# Residue replacements in a minibinder for GldC

The target was the gliding motility protein GldC from the Bacteroidota/Chlorobiota group.

Target sequence: MKKSEIKISVELDEQNIPEKITWDADEKQGEGPSETKSVSLSLWDDETKNTLRIDLWAKDMPVEDMKRFYIDCIGGMAQSILNSTGDEFMSSELNAVCDRFVTHLKNEMS

Starting binder sequence: QGLLITDSNGQPIPLEFDDDDDDEGKPREKTIIIRLPINDDYSLEITITLTKDKNGKKKLEIEIVIVPN

Backbone model:
């Protein structure tokens, strides 16, 4: 059996919609797989200079939580861009998008 | 719905069994292997496996492993 660095397992319903998502990693703290309701992975392909994307979300992930998940992802990219490149313009633009999205969600609640 | 995998060329990866392969009681497996170079010595190997057991239950497994070139 090949040793895995990261493993993601998805139970699918009859319409191929995820019902349960678990993940595990070699040397992960804690025992056994962990459950999550949403995964967003981006893997750079240096040969093609393009990105492989893997996005998964469970059937019972609430829409509001899904929106907050992606806002969090964008905010993380803003920090990563700043840390990896020093590009303050790109980072500040993503943070501004996050702020607008947060305001948008608050307006939906009213 | 709930699953979007896009290869590094921007193409969606279809993860579905053929309708003709939809025999009840027979296990099925479809595997896709993608290698992404990291450096001269190593690559990421992504193995995506869709399975259907004898009861018709479906699972998708994604393994990401560092492998030597």

All structures and binding effects described here came from computation, not from experiment.

## p.Gln1Gly + p.Leu4Met

The candidate p.Gln1Gly + p.Leu4Met ranked higher than the starting binder and became the current lead. Binder Gln1 had rested against target Ile17, whereas glycine only grazed that area. In the binder's first strand, Met4 kept leucine's backbone hydrogen bond to target Asp55. No new firm contact explained the gain.

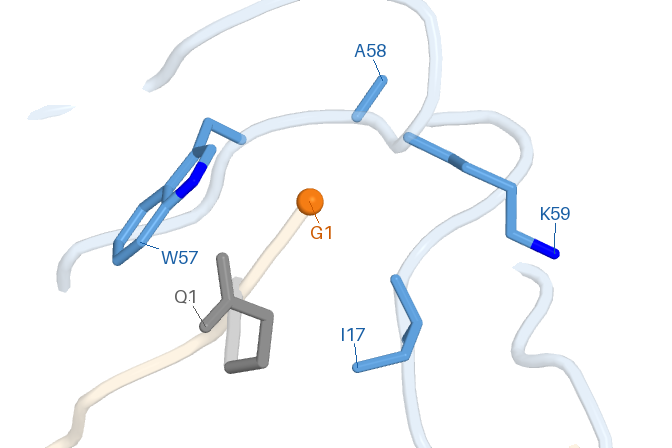
Replacement p.Gln1Gly near target Ile17, Trp57, Ala58 and Lys59, with the old residue in gray laid onto the new pose, the new residue in orange and target residues in blue. Throughout, dashed lines are the polar contacts of just the one model drawn; the text goes by what most predictions agree on, which may be fewer bonds.

## p.Ile5Asn + p.Gly10Asn

A large predicted loss followed p.Ile5Asn + p.Gly10Asn. Binder Ile5 had packed against target Ile54, which Asn5 scarcely reached, and Asn10 in the binder's loop only brushed target Arg53. Binder Ser8 also traded its hydrogen bonds with target Asp45 and Asn50 for bonds to Thr51. A polar amide was probably a poor substitute at a hydrophobic contact.

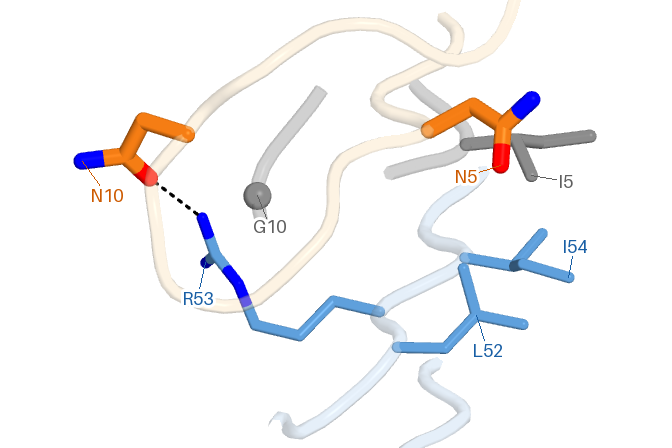
Replacements p.Ile5Asn + p.Gly10Asn with target Leu52, Arg53 and Ile54.

## p.Gly2Pro + p.Leu60Ile

With p.Gly2Pro + p.Leu60Ile, the binder scored below the current lead. Pro2 kept the backbone bond to target Trp57 and added packing against Ile17, Pro18 and Trp57. In the binder's fourth strand, Ile60 retained target Val10 and also reached Leu12. The contacts grew richer and so did not account for the loss.

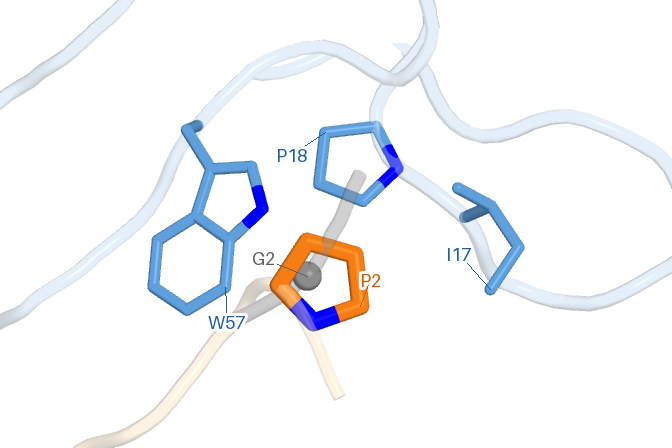
Replacement p.Gly2Pro beside target Ile17, Pro18 and Trp57.

## p.Thr6Met + p.Leu60Tyr

The candidate p.Thr6Met + p.Leu60Tyr was predicted to bind far worse. Backbone bonds persisted from position 6 to target Arg53 and from position 60 to target Val10, and Tyr60 added contact with target Leu12. A bulky ring with a hydroxyl may have suited this aliphatic patch poorly, although methionine could have shared the blame.

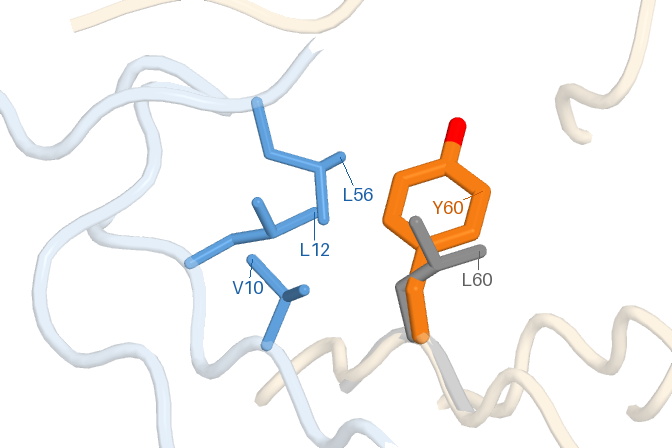
Replacement p.Leu60Tyr among target Val10, Leu12 and Leu56.

## p.Met4Thr + p.Glu63Arg

The pair p.Met4Thr + p.Glu63Arg brought a predicted gain, and both replacements joined Gly1 in the current lead. Binder Glu63 had placed a negative charge near target Glu5. Arginine formed a salt bridge there instead, while still lying against target Lys7 despite their shared positive charge. Binder Glu61 also gained contact with that lysine, and Thr4 kept the backbone bond to target Asp55. The charge reversal was the likelier cause, but threonine, which favors strands, may have helped.

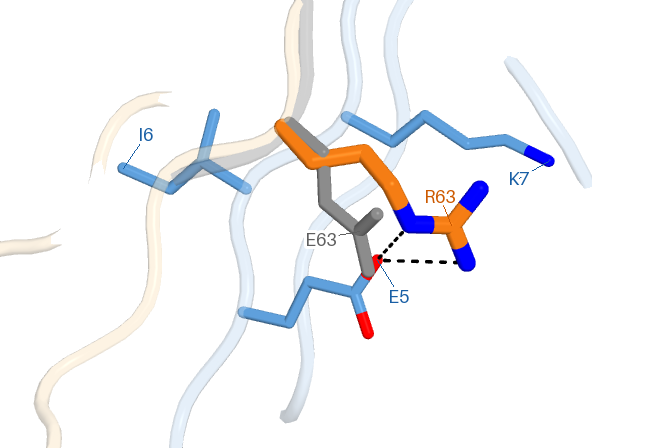
Replacement p.Glu63Arg opposite target Glu5, Ile6 and Lys7.

## p.Leu3Ile + p.Thr6Ile

The candidate p.Leu3Ile + p.Thr6Ile ranked about level with the current lead and was not kept. Ile3 covered target Pro18 and Leu56 as leucine had, and Ile6 preserved the backbone bond to target Arg53. The binder's first strand apparently tolerated these branched side chains because its pairing and packing survived.

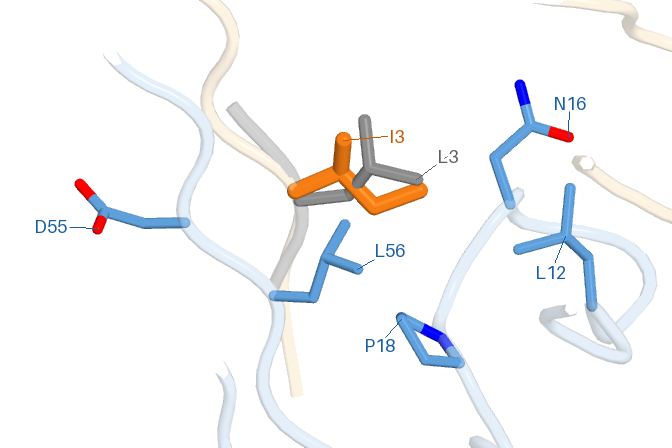
Replacement p.Leu3Ile with target Leu12, Asn16, Pro18, Asp55 and Leu56.

## p.Leu36Ile + p.Arg63Trp

Introducing p.Leu36Ile + p.Arg63Trp gave a predicted loss. In the binder's second strand, Ile36 stayed against target Asp45 but lost leucine's contact with Leu43. Trp63 lay across target Glu5 and Lys7 but, being neutral, could not form the salt bridge. Either loss may have outweighed a new backbone bond between binder Ile66 and target Ser4.

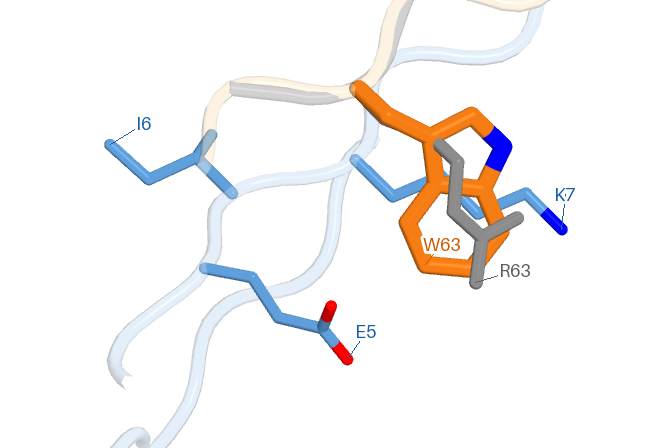
Replacement p.Arg63Trp beside target Glu5, Ile6 and Lys7.

## p.Lys58Thr + p.Arg63Glu

The binder carrying p.Lys58Thr + p.Arg63Glu ranked lower. Thr58 held on to target Leu12 but lacked lysine's hydrogen bond to target Asn16, which also lost its bond to the backbone of binder Leu15. Glu63 again put an acid beside target Glu5 in place of the salt bridge, consistent with a preference for positive charge there.

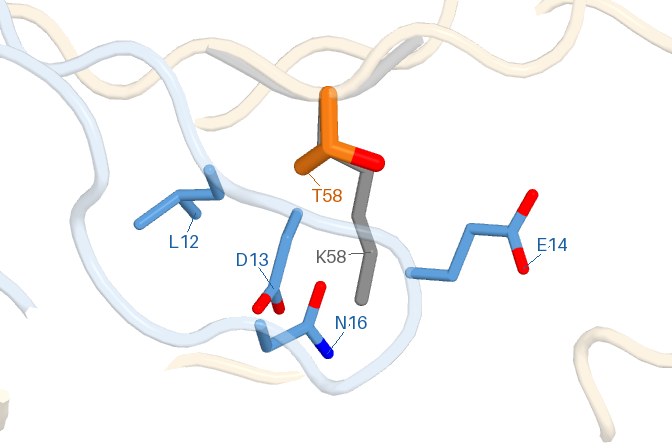
Replacement p.Lys58Thr near target Leu12, Asp13, Glu14 and Asn16.

## p.Leu15Phe + p.Ile66Leu

Worse binding was predicted for p.Leu15Phe + p.Ile66Leu. The backbone of Leu15, in a binder loop, had bonded to target Asn16, whereas Phe15 made no lasting contact. Position 66 only skimmed target Ser4 with either side chain, and binder Ile46 drew away from target Leu52. Loss of the loop's attachment was a plausible, though unisolated, cause.

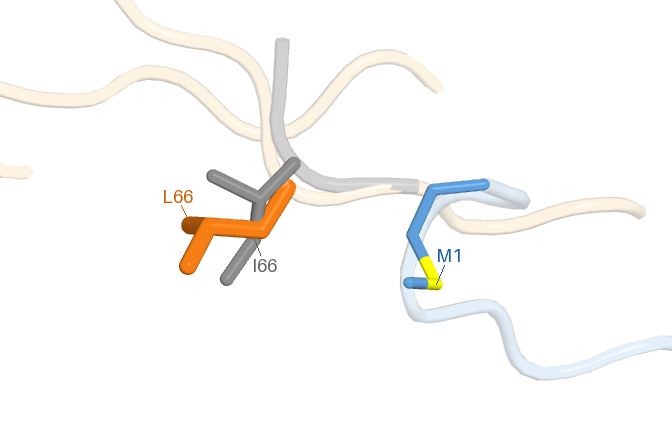
Replacement p.Ile66Leu shown with target Met1.

## p.Ser8Asn + p.Val65His

The ranking was essentially unchanged by p.Ser8Asn + p.Val65His, and the current lead stood. Like serine, Asn8 allowed the binder's loop to hydrogen-bond with target Asp45, Thr48 and Asn50, suggesting that another small polar residue could serve. His65 leaned on target Glu5 as valine had. Binder Ile46 lost contact with target Leu52, here without an evident net cost.

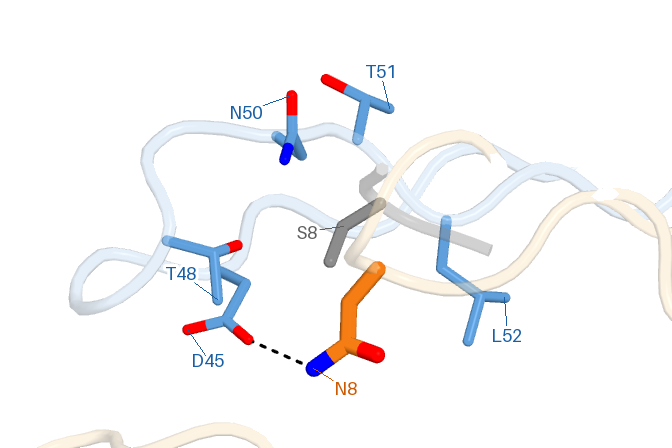
Replacement p.Ser8Asn among target Asp45, Thr48, Asn50, Thr51 and Leu52.

## p.Ile46Val + p.Lys58Leu

The candidate p.Ile46Val + p.Lys58Leu scored below the current lead. Ile46, in the binder's third strand, had packed against target Leu43 and Leu52, which the shorter valine hardly reached. Leu58 retained target Leu12, but target Asn16 lost its hydrogen bonds to binder positions 58 and 15. A new salt bridge from binder Lys57 to target Glu19 apparently did not compensate.

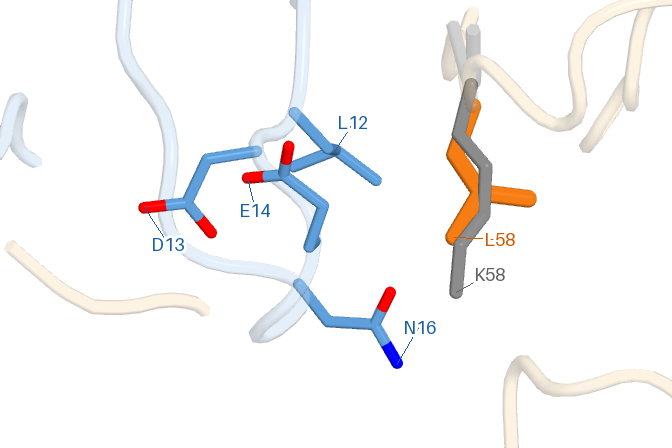
Replacement p.Lys58Leu beside target Leu12, Asp13, Glu14 and Asn16.

## p.Leu36Ala + p.Lys59Pro

With p.Leu36Ala + p.Lys59Pro, the binder ranked far lower. It could not be placed reliably on the target, so its contacts could not be read. Alanine lacked most of the side chain that had met target Leu43 and Asp45. Binder Lys59 had made only glancing contact, but proline, which has no backbone amide hydrogen, may have disrupted the fourth strand.

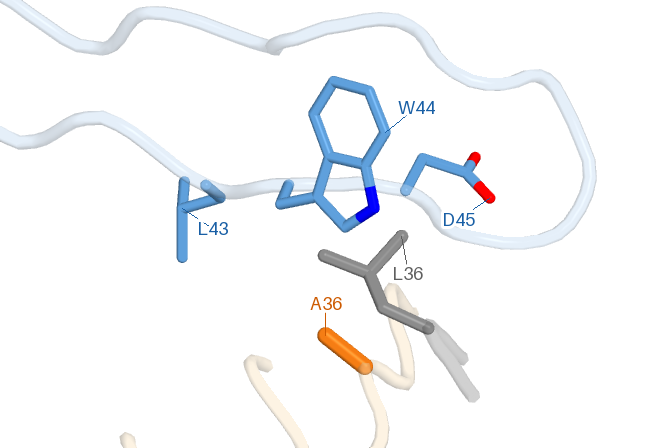
Replacement p.Leu36Ala with target Leu43, Trp44 and Asp45.

## p.Gly56Lys + p.Ile66Glu

Neither a predicted gain nor a loss came of p.Gly56Lys + p.Ile66Glu, and the pair was left behind. Lys56, like glycine, found no stable partner, while Glu66 only brushed target Lys3 and Ser4. Both positions seemed peripheral enough to accept a charge. Binder Lys58 picked up contacts with target Glu14 without net benefit.

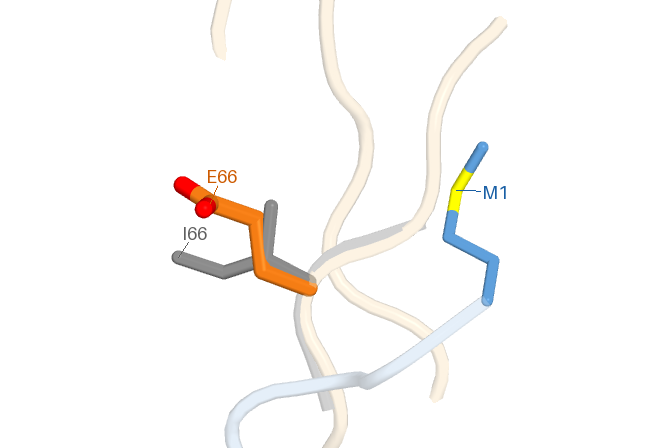
Replacement p.Ile66Glu shown with target Met1.

## p.Leu36Ile + p.Leu60Ile

The combination p.Leu36Ile + p.Leu60Ile was predicted to bind worse. Ile36 exchanged target Leu43 for Leu52, and Ile60 moved its packing from target Val10 to Leu12 while keeping its backbone bond. Binder Leu3 and Leu15 lost their contacts with target Pro18 and Asn16, respectively. Isoleucine matched leucine in size but branched closer to the backbone, so shape probably mattered.

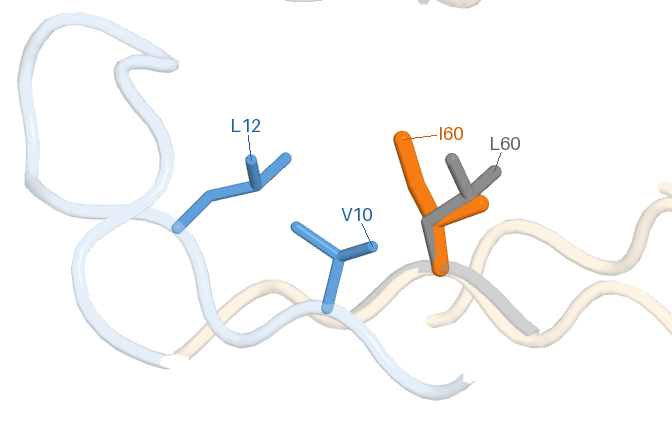
Replacement p.Leu60Ile next to target Val10 and Leu12.

## p.Leu36Trp + p.Tyr42Leu

The candidate p.Leu36Trp + p.Tyr42Leu scored far below the current lead. Trp36 hydrogen-bonded to target Asp45 and touched Leu52 but gave up Leu43, and binder Leu42 lost tyrosine's contact with target Met1. Hydrogen bonds appeared elsewhere, while that from binder Leu15 to target Asn16 vanished. The large indole may have fitted poorly in leucine's place.

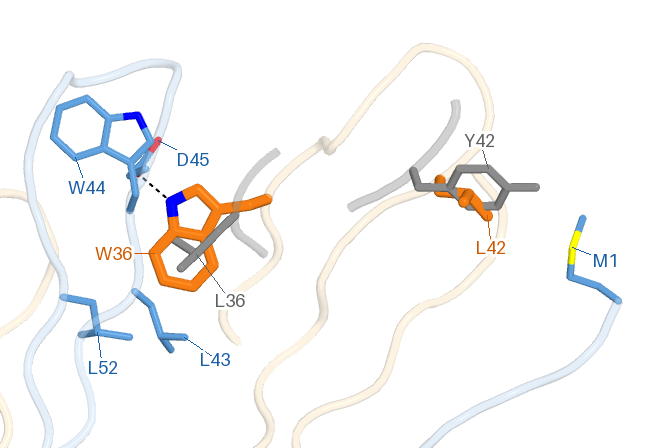
Replacements p.Leu36Trp + p.Tyr42Leu with target Met1, Leu43, Trp44, Asp45 and Leu52.

## p.Gly2Val + p.Ser8Tyr

Much worse binding was predicted for p.Gly2Val + p.Ser8Tyr. Val2 kept the backbone bond to target Trp57 and added packing there. Tyr8 rested on target Asn50 but made none of serine's hydrogen bonds to Asp45, Thr48 and Asn50, probably because it was too large for this polar site. Other losses included the packing of binder Ile62 against target Ile54.

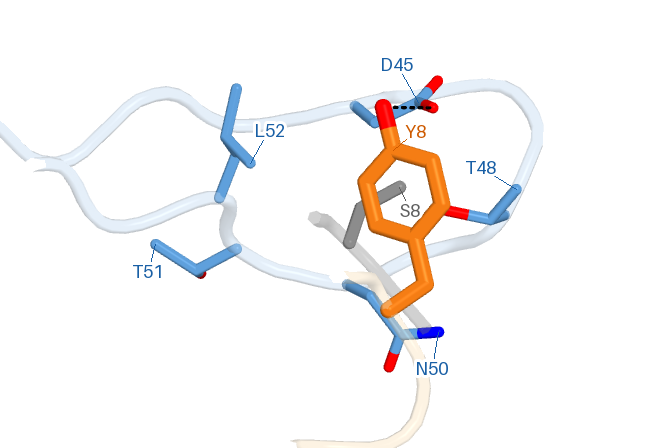
Replacement p.Ser8Tyr near target Asp45, Thr48, Asn50, Thr51 and Leu52.

## p.Ile5Tyr + p.Arg63Asp

The pair p.Ile5Tyr + p.Arg63Asp produced a large predicted loss. Asp63 put a like charge beside target Glu5 where the salt bridge had been, presumably repelling it. Tyr5 kept target Ile54 and spread onto Leu52, which binder Ile46 no longer contacted, so crowding may have added to the penalty.

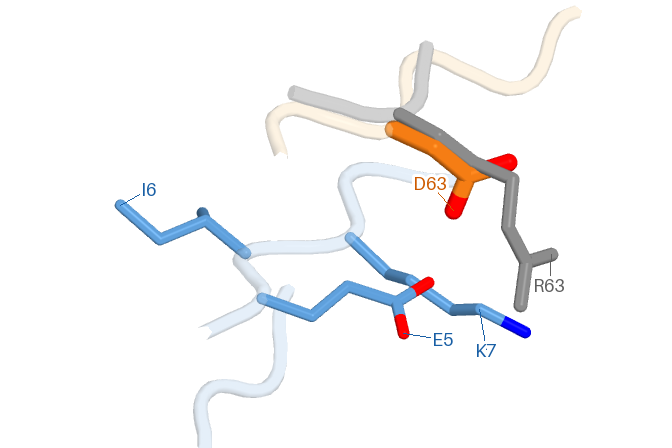
Replacement p.Arg63Asp opposite target Glu5, Ile6 and Lys7.

## p.Ile46Asn + p.Lys59Arg

The binder with p.Ile46Asn + p.Lys59Arg ranked far lower. Asn46 remained against target Leu43 but lost Leu52, while binder Arg59 gained a salt bridge to target Glu11. The cost of placing an amide on a hydrophobic patch probably exceeded any benefit from the new charge pair.

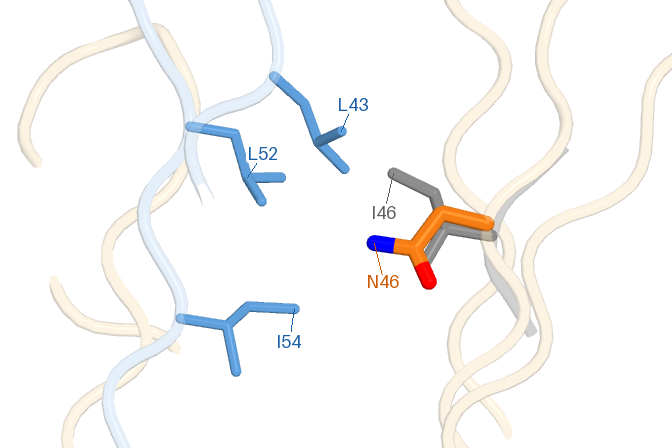
Replacement p.Ile46Asn among target Leu43, Leu52 and Ile54.

## The design with p.Gln1Gly + p.Leu4Thr + p.Glu63Arg

The best design overall carried p.Gln1Gly + p.Leu4Thr + p.Glu63Arg, with position 4 having passed through methionine. It ranked far higher than the starting binder, and its interface was predicted with confidence.

Final binder sequence: GGLTITDSNGQPIPLEFDDDDDDEGKPREKTIIIRLPINDDYSLEITITLTKDKNGKKKLEIRIVIVPN

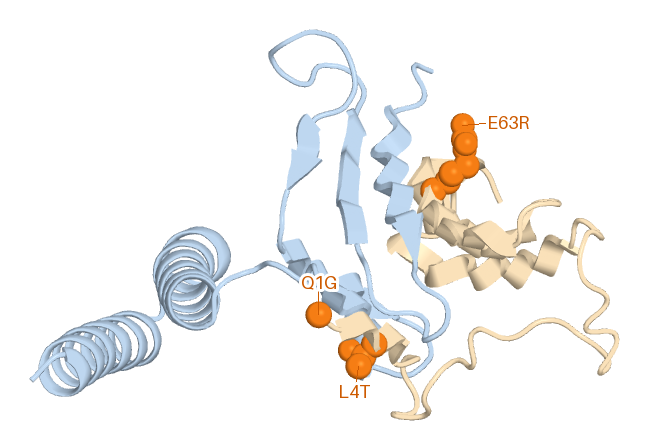
The whole final complex, with the target in pale blue, the binder in pale orange and side chains that differ from the start as orange spheres.

The predictions favored a binder that paired backbone to backbone with GldC along two strands: positions 2, 4 and 6 with target Trp57, Asp55 and Arg53, and positions 58, 60, 62 and 64 with target Leu12, Val10, Ile8 and Ile6. Because replacements came in pairs, preferences for individual side chains remained inferences.

Aliphatic residues of the original shape were preferred at binder Ile5 against target Ile54, Leu36 against target Leu43, Ile46 against target Leu43 and Leu52, and Leu60 against target Val10. Around these, the predictions favored serine or asparagine at binder position 8 near target Asp45, binder Lys58 and Leu15 bonded to target Asn16, and arginine at position 63 facing target Glu5. Glycine was also favored at binder positions 1 and 2.

The predictions weighed against an acid at binder position 63, asparagine at 5 or 46, bulky aromatics at 5, 8, 36 or 60, and proline at 59. Even isoleucine at 36 or 60 appeared only in lower-ranked candidates, so the favored course was to preserve the hydrophobic fit and match the nearby charge.